# Mutating an antibody Fv against Arabidopsis HUA2

The target is ENHANCER OF AG-4 protein 2 (HUA2) from Arabidopsis thaliana.

Target sequence (residues cited without a prefix): EAAISRDAFEGMLETLSRTRESIGRATRLAIDCAKYGLASEVVELLIRKLESESHFHRKVDLFFLVDSITQHSHSQKGIAGASYVPTVQAALPRLLGAAAPPGTGASDNRRKCLKVLKLWLERKVFPESLLRRYIDDIRASG

Starting Fv (heavy chain H: and light chain L:, each numbered sequentially): VH: QVQLVESGGGLVKPGGSLRLSCAASGFTFSDYYMSWIRQAPGKGLEWVSYISSRGSTIYYADSVKGRFTISRDNAKSSLYLQMNSLRAEDTAVYYCARESLTDEYNPWSGYFDYWGQGTLVTVSS VL: DIQMTQSPSSLSASVGDRVTITCQASQDISNYLNWYQQKPGKAPKLLIYDASNLKTGVPSRFSGSGSGTDFTFTISGLQPEDIATYYCQQYDDRPLTFGGGTKVEIK

This is the structural model for those sequences.
């Protein structure tokens, strides 16, 4: 059910790690939530988790989960892409602002986020002009 | 045990065509990105093309774009390279390579942990 | 395209010697660099991924270091079976590119 899937996803975020297994499980839960119409709620949870996270390496873990969800939905064509692709697109300013903040402590975060943005550009996940603007913004903030 | 076995190489005249095959076994083929990498005699390695696990994303080196077509058949655990309009500079050993999956999540992978034995393509008059 | 400049193009060393090979990228590639060994007549074999991580089963005499644009591959005590050509390879951007190779011989 929707409530069970959302609760499972929220719980997974607390123990998320940068492993294929951990990110894969969280991605499957996110896709399940979208089947119940909860894509916006999932993305808001991710934004709030990113914004509240104090450790830069954890911010990368969370942003890699955003990437996994986005690319999985994009590659599935149809319903899955409609659920997360537009929702993540609308949230990119908050997601990137939290994951890739300015300052010397987050230089690795910005590099990793730039690489993901370039990959999304290459794979045409989002409009080219939008992605190029975010890439330029992150480069300028370093 | 992971195995990749290339076939289909041979001697062909300039302008001709060949189709290379790579038979995969010992792993779940449909989970992996696959590449073709070539090596001209006495020369270094040149990446030729890759194809994503489901075939939705394909990339070609500029030197072969428009002439080579990569494809896969996940039901047969097979990778293919159709080579058209062959030129002398396409002469090489062609390797089929599997992208490595490590425990760490990486949105952009590019390690080639298993390679086939290679198949020789000779383009000569 | 990211150019990978590998030095030297060849070297000769004695058994037991420390061998060092360098690879320079034309732009910052973070740690997205791998090292391969290719013995004569054989396919390449991955030794090191992400600049410094030794692949399981690879002898500990092989190591790698570096980040950004400058990378080093080291064999700490050269053995006769290490005769091969060694290649660096970046995966920061497409197309994926290899260094020109370093042929290692025993003198």
């Amino acid at each position: 059910e929707a409530a069970i899937s959302r609760d499972a996803f929220e719980g997974m975020l607390e123990t998320l790690s940068r492993t294929r297994e951990s990110i894969g499980r969280a991605t499957r839960l996110a896709i399940d939530c979208a089947k119940y119409g909860l894509a916006s709620e999932v993305v808001e949870l991710l934004i709030r988790k990113l914004e509240s996270e104090s450790h830069f390496h954890r911010k990368v873990d969370l942003f890699f989960l955003v990437d996994s969800i986005t690319q999985h939905s994009h590659s599935q064509k149809g319903i899955a892409g409609a659920s997360y692709v537009p929702t993540v697109q609308a949230a990119l300013p908050r997601l990137l602002g939290a994951a890739a903040p300015p300052g010397t402590g987050a230089s690795d975060n910005r590099r990793k986020c730039l690489k993901v943005l370039k990959l999304w550009l290459e794979r045409k996940v989002f409009p080219e002009s939008l992605l190029r603007r975010y890439i330029d913004d992150i480069r300028a903030s370093g | 045990q992971v195995q990749l076995v290339e076939s289909g190489g041979g001697l062909v005249k300039p302008g001709g065509s060949l189709r290379l095959s790579c038979a995969a076994s010992g792993f779940t083929f449909s989970d992996y990105y696959m590449s073709w990498i070539r090596q001209a005699p006495g020369k270094g390695l040149e990446w030729v093309s890759y194809i994503s696990s489901r075939g939705s994303t394909i990339y070609y080196a500029d030197s072969v774009k428009g002439r080579f077509t990569i494809s896969r058949d996940n039901a047969k655990s097979s990778l293919y390279l159709q080579m058209n309009s062959l030129r002398a500079e396409d002469t090489a050993v062609y390797y089929c390579a599997r992208e490595s999956l490590t425990d760490e999540y990486n949105p952009w992978s590019g390690y080639f942990d298993y390679w086939g034995q290679g198949t020789l393509v000779t383009v000569s008059s | 395209d990211i150019q990978m400049t590998q030095s030297p193009s060849s070297l000769s060393a004695s058994v037991g010697d420390r061998v060092t090979i360098t690879c320079q990228a034309s732009q910052d590639i973070s740690n997205y660099l791998n090292w391969y060994q290719q013995k004569p007549g054989k396919a390449p074999k991955l030794l090191i991924y992400d600049a410094s991580n030794l692949k399981t089963g690879v002898p500990s005499r092989f190591s790698g270091s570096g980040s950004g644009t400058d990378f080093t591959f080291t064999i700490s005590g050269l053995q006769p079976e290490d005769i091969a050509t060694y290649y660096c390879q970046q995966y920061d951007d497409r197309p994926l590119t290899f260094g020109g190779g370093t042929k290692v011989e025993i003198k």

Every structure and every effect on binding described here is predicted by computation, not measured.

## Step 1: H:R54S + H:D103V

H:R54 in CDR-H2 has no stable contact with the target, while H:D103 in CDR-H3 forms a backbone-to-backbone hydrogen bond with R20. The pair is predicted to be harmless but brings no gain, and is not kept. H:V103 preserves the bond, probably because it involves no side chain.

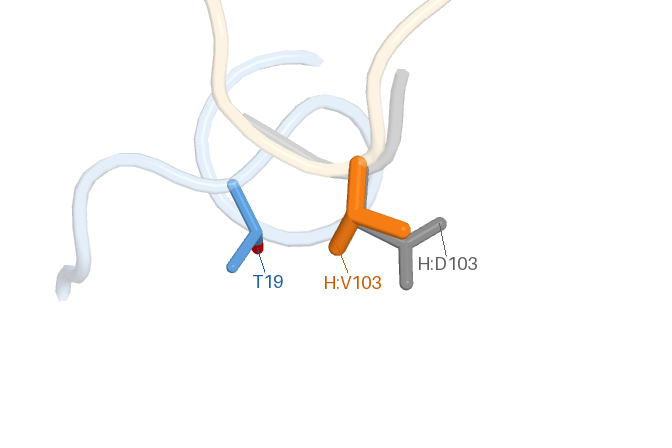
H:D103V near T19, with the old side chain in gray, the new one in orange and the target in blue. Each close-up shows one of several predicted models, with close polar atoms joined by dashes; the text counts only contacts that most of the models share.

## Step 2: H:R54S + H:T57Y + L:S30E

H:R54S returns with mutations at H:T57 in CDR-H2, which grazes R123, and L:S30 in CDR-L1, which grazes R111. The design scores far above the start and becomes the running best.

H:Y57 hydrogen-bonds to H74 and lies against H74, S75 and R123. L:E30 forms salt bridges with R111 and K112, although the like-charged D108 is close. H:Y50 also gains hydrogen bonds to E122 and R123. Both larger side chains plausibly reach surface that the small ones missed, but no mutation is isolated here.

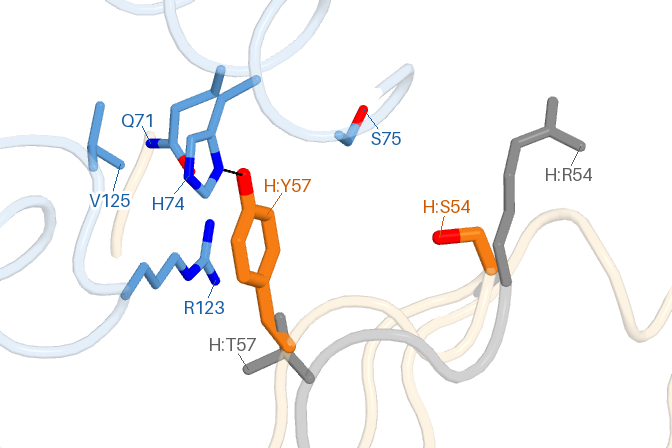
H:T57Y and H:R54S with Q71, H74, S75, R123 and V125.

## Step 3: H:S100T

H:S100 in CDR-H3 makes no lasting target contact. The mutation is predicted to be harmful and is dropped. Threonine makes no contact either; nearby loop residues gain hydrogen bonds to R20, and H:Y57 loses its packing against S75. These shifts do not clearly explain the result.

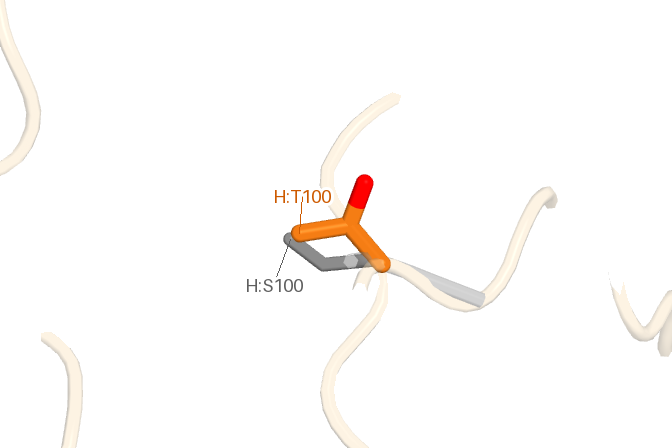
H:S100T, with no target residue close enough to draw.

## Step 4: H:Y57W + H:D103R + L:E30D

H:Y57 contacts H74, S75 and R123, H:D103 bonds to the R20 backbone, and L:E30 pairs with R111 and K112. The combination comes out far behind in the prediction and is discarded.

H:R103 keeps the backbone bond and L:D30 keeps the salt bridges. H:W57, lacking tyrosine's hydroxyl, loses the hydrogen bond to H74 and the packing against S75. That makes it the likeliest cause, though it is not tested alone.

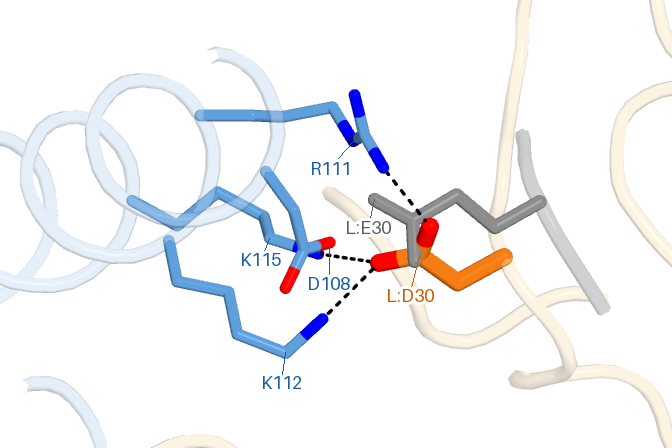
L:E30D with D108, R111, K112 and K115.

## Step 5: L:E30D

L:E30, which rests against R111 and pairs with R111 and K112, is now shortened on its own. The variant scores about level with the running best, which stays unchanged. Aspartate gives up the packing but retains the salt bridges, so either acid seems to serve. This points to the heavy-chain mutations for the loss in step 4.

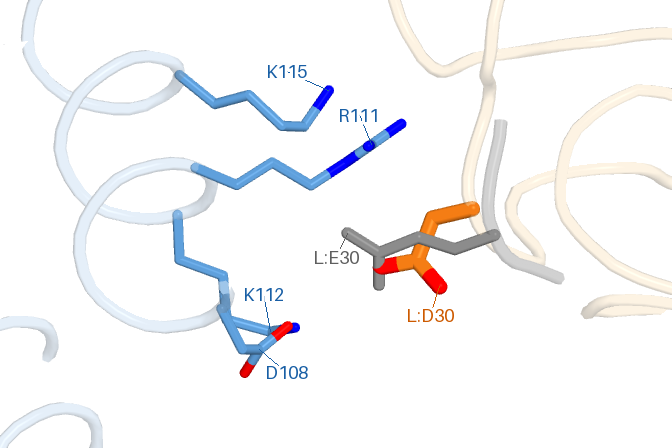
L:E30D beside D108, R111, K112 and K115.

## Step 6: H:S35H + L:E30Y

H:S35 in CDR-H1 has no stable target contact, whereas L:E30 engages R111 and K112. This design scores below the running best and is set aside.

H:H35 gains no contact. L:Y30 hydrogen-bonds to D108 and leans on R111 but cannot form salt bridges. Elsewhere, L:D92 loses its salt bridge with K115, and H:W108 its packing against F64 and K112. These losses may outweigh the new contacts.

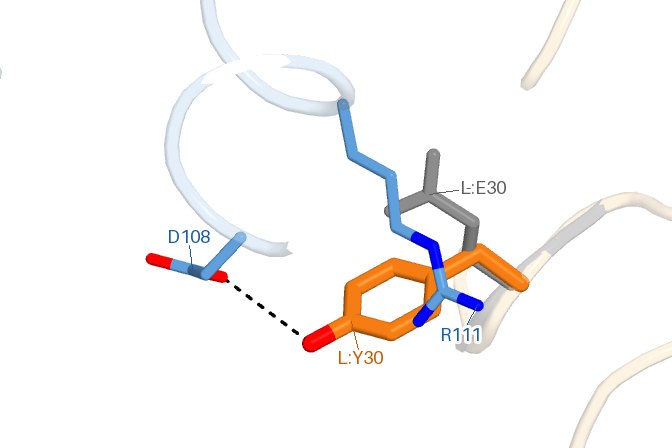
L:E30Y with D108 and R111, the old binder overlaid on the new pose.

## Step 7: H:D31Y + H:S35H

Neither of these CDR-H1 residues consistently touches the target. The pair comes out slightly ahead in the prediction, and both mutations are carried forward. The new side chains make no steady contact either, and the only gain is H:Y50 packing against E122. Any benefit is probably indirect and cannot be assigned to one mutation.

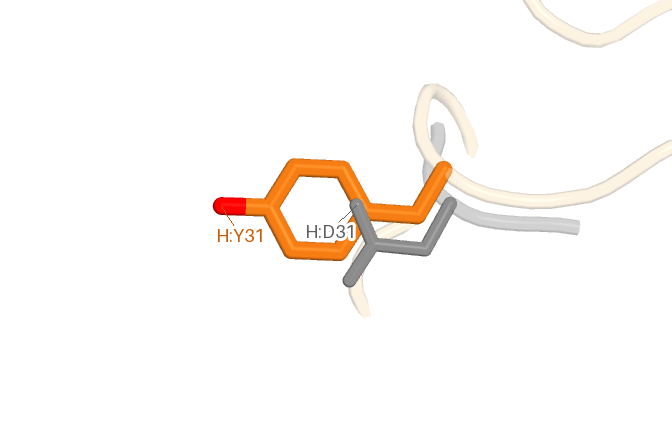
H:D31Y, with no target residue near enough to show.

## Step 8: L:E30Y

With H:H35 in place, tyrosine again replaces the glutamate that pairs with R111 and K112. The mutation is predicted to be harmful, so L:E30 stays.

L:Y30 hydrogen-bonds to D108 and packs against D108 and R111. The salt bridges disappear, and L:D92 and H:W108 lose the same contacts as in step 6. In this background, the cost likely reflects both the missing charge and the disturbed contacts elsewhere.

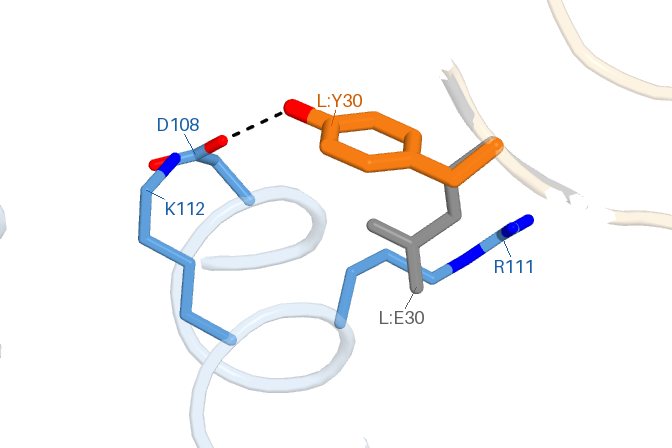
L:E30Y with D108, R111 and K112, the old binder overlaid on the new pose.

## Step 9: H:S56H + L:E30Q

H:S56 in CDR-H2 touches S75 and hydrogen-bonds to its backbone, while L:E30 bridges to R111 and K112. The variant comes out behind the running best and is not retained. H:H56 and L:Q30 still touch S75 and R111, respectively, but the hydrogen bond and salt bridges are gone. Either loss could account for the decline.

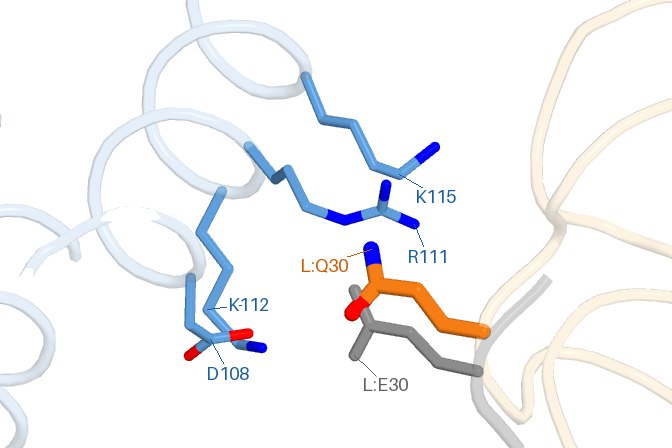
L:E30Q with D108, R111, K112 and K115.

## Step 10: H:D103R + H:S109A + L:E30Y

In CDR-H3, H:D103 bonds to the R20 backbone and H:S109 has no regular partner on the target. L:E30 still pairs with R111 and K112. Together the mutations are predicted to be helpful, and all three enter the running best.

H:R103 keeps the backbone bond and adds packing against T19, H:A109 makes no contact, and L:Y30 only rests against R111. H:P107 shifts from F64 to L119. This time L:D92 and H:W108 keep their contacts. Since L:E30Y alone scores lower in step 8, one or both CDR-H3 mutations probably supply the gain or accommodate the tyrosine.

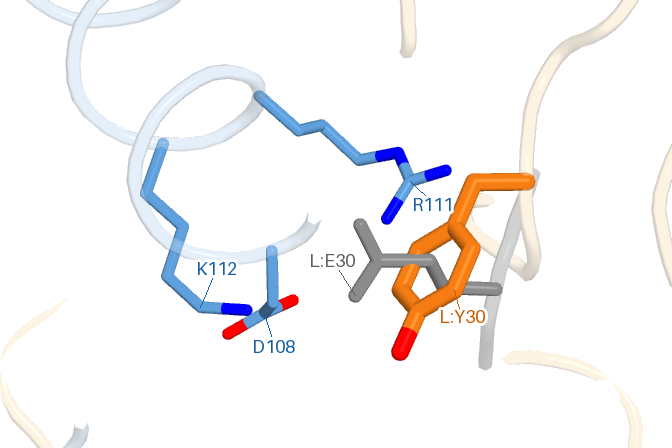
L:E30Y beside D108, R111 and K112.

## Step 11: H:Y31E + H:S100T + L:Y30E

H:Y31 and H:S100 lack stable target contacts, and L:Y30 lies against R111. The set is predicted to be neutral and is not adopted. L:E30 regains a salt bridge with R111 but not K112, and the other two make no contact. A benefit from the acid might offset a cost from H:S100T, but the effects cannot be separated.

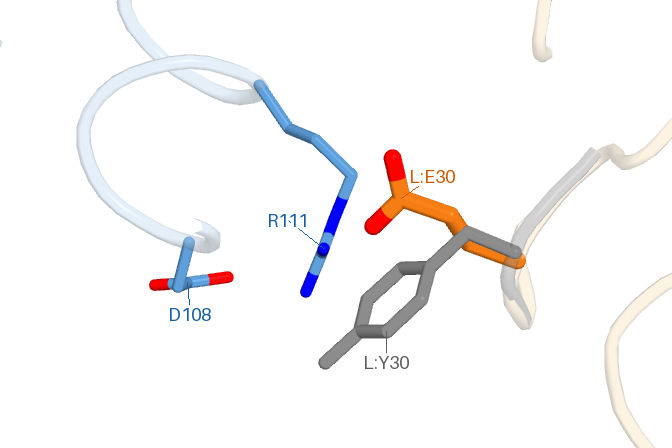
L:Y30E with D108 and R111.

## Step 12: H:Y105L

H:Y105 in CDR-H3 packs against I23, F64 and S68, and hydrogen-bonds to D67 and the backbones of S68 and R18. Leucine scores far below the running best, so tyrosine remains.

H:L105 keeps the R18 backbone bond and touches R20 and I23, but loses F64, D67 and S68. H:Y50 also lets go of E122. The site appears to need both an aromatic ring for its nonpolar wall and a hydroxyl for its polar groups.

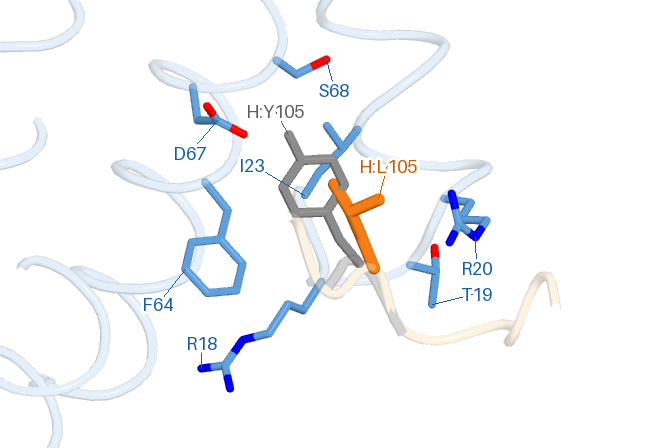
H:Y105L with R18, R20, I23, F64, D67 and S68.

## Step 13: H:Y57E

H:Y57 now hydrogen-bonds to H74 and the Q71 backbone while packing against H74, S75 and R123. The mutation is predicted to be very harmful and is rejected.

H:E57 forms a salt bridge with R123 but abandons Q71, H74 and S75, and H:Y50 again loses E122. An added charge pair apparently cannot replace tyrosine's broad packing and hydrogen bonds, consistent with the tryptophan variant in step 4.

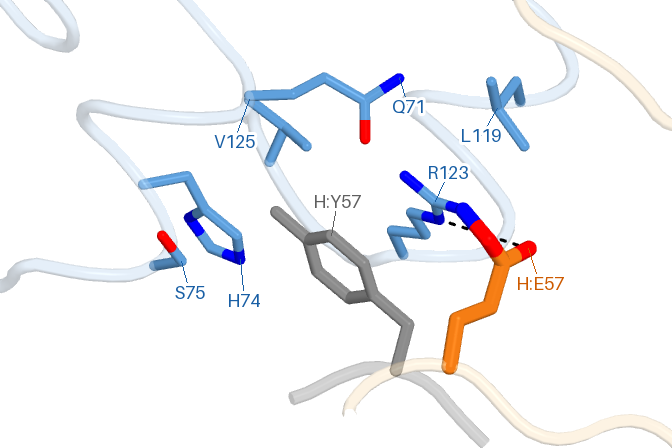
H:Y57E with Q71, H74, S75, L119, R123 and V125.

## Step 14: H:Y31D

H:Y31, which has no lasting target contact, reverts to aspartate. The two designs come out about even in the prediction, and the running best stands. H:D31 makes no contact either, which hints that the slight gain in step 7 owes more to H:S35H.

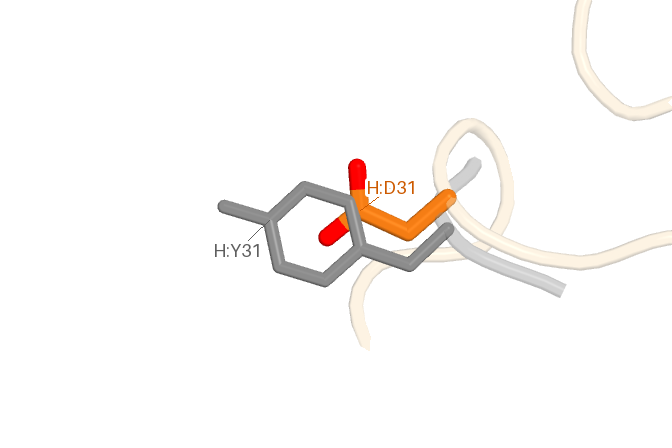
H:Y31D, with no target residue within drawing range.

## Final design

The best design overall is that of step 10, carrying H:D31Y + H:S35H + H:R54S + H:T57Y + H:D103R + H:S109A + L:S30Y. It scores far above the start, and its interface is predicted with confidence.

Final sequence: VH: QVQLVESGGGLVKPGGSLRLSCAASGFTFSYYYMHWIRQAPGKGLEWVSYISSSGSYIYYADSVKGRFTISRDNAKSSLYLQMNSLRAEDTAVYYCARESLTREYNPWAGYFDYWGQGTLVTVSS VL: DIQMTQSPSSLSASVGDRVTITCQASQDIYNYLNWYQQKPGKAPKLLIYDASNLKTGVPSRFSGSGSGTDFTFTISGLQPEDIATYYCQQYDDRPLTFGGGTKVEIK

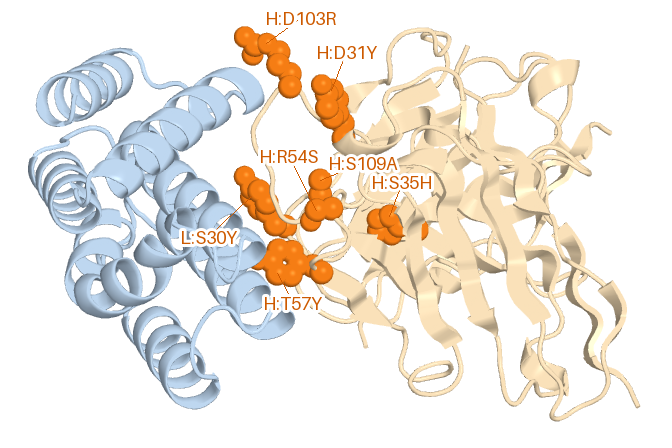
The final complex, with the target in pale blue, the binder in pale orange and side chains that differ from the start as orange spheres.

## What the target wants from a binder

The predictions most clearly favor tyrosine at H:105, against I23, F64, D67 and S68, and at H:57, against Q71, H74, S75 and R123. Both sites combine ring packing with hydrogen bonds.

Other modelled contacts are not tested by mutation. H:Y33, H:Y50 and H:Y59 engage the E122 and R123 patch, and H:W108 covers F64, K112 and K115. L:D92, L:D93 and L:R94 pair with K115, K118 and E122, respectively.

H:103 bonds through its backbone and accepts varied side chains, with arginine favored in combination with H:A109 and L:Y30. At L:30 the predictions favor either acid facing R111 and K112, and tyrosine fares well only alongside those CDR-H3 mutations. H:31 appears permissive.

The predictions argue against leucine at H:105 and glutamate at H:57 and, less firmly, against tryptophan at H:57, threonine at H:100 and the pair H:S56H + L:E30Q.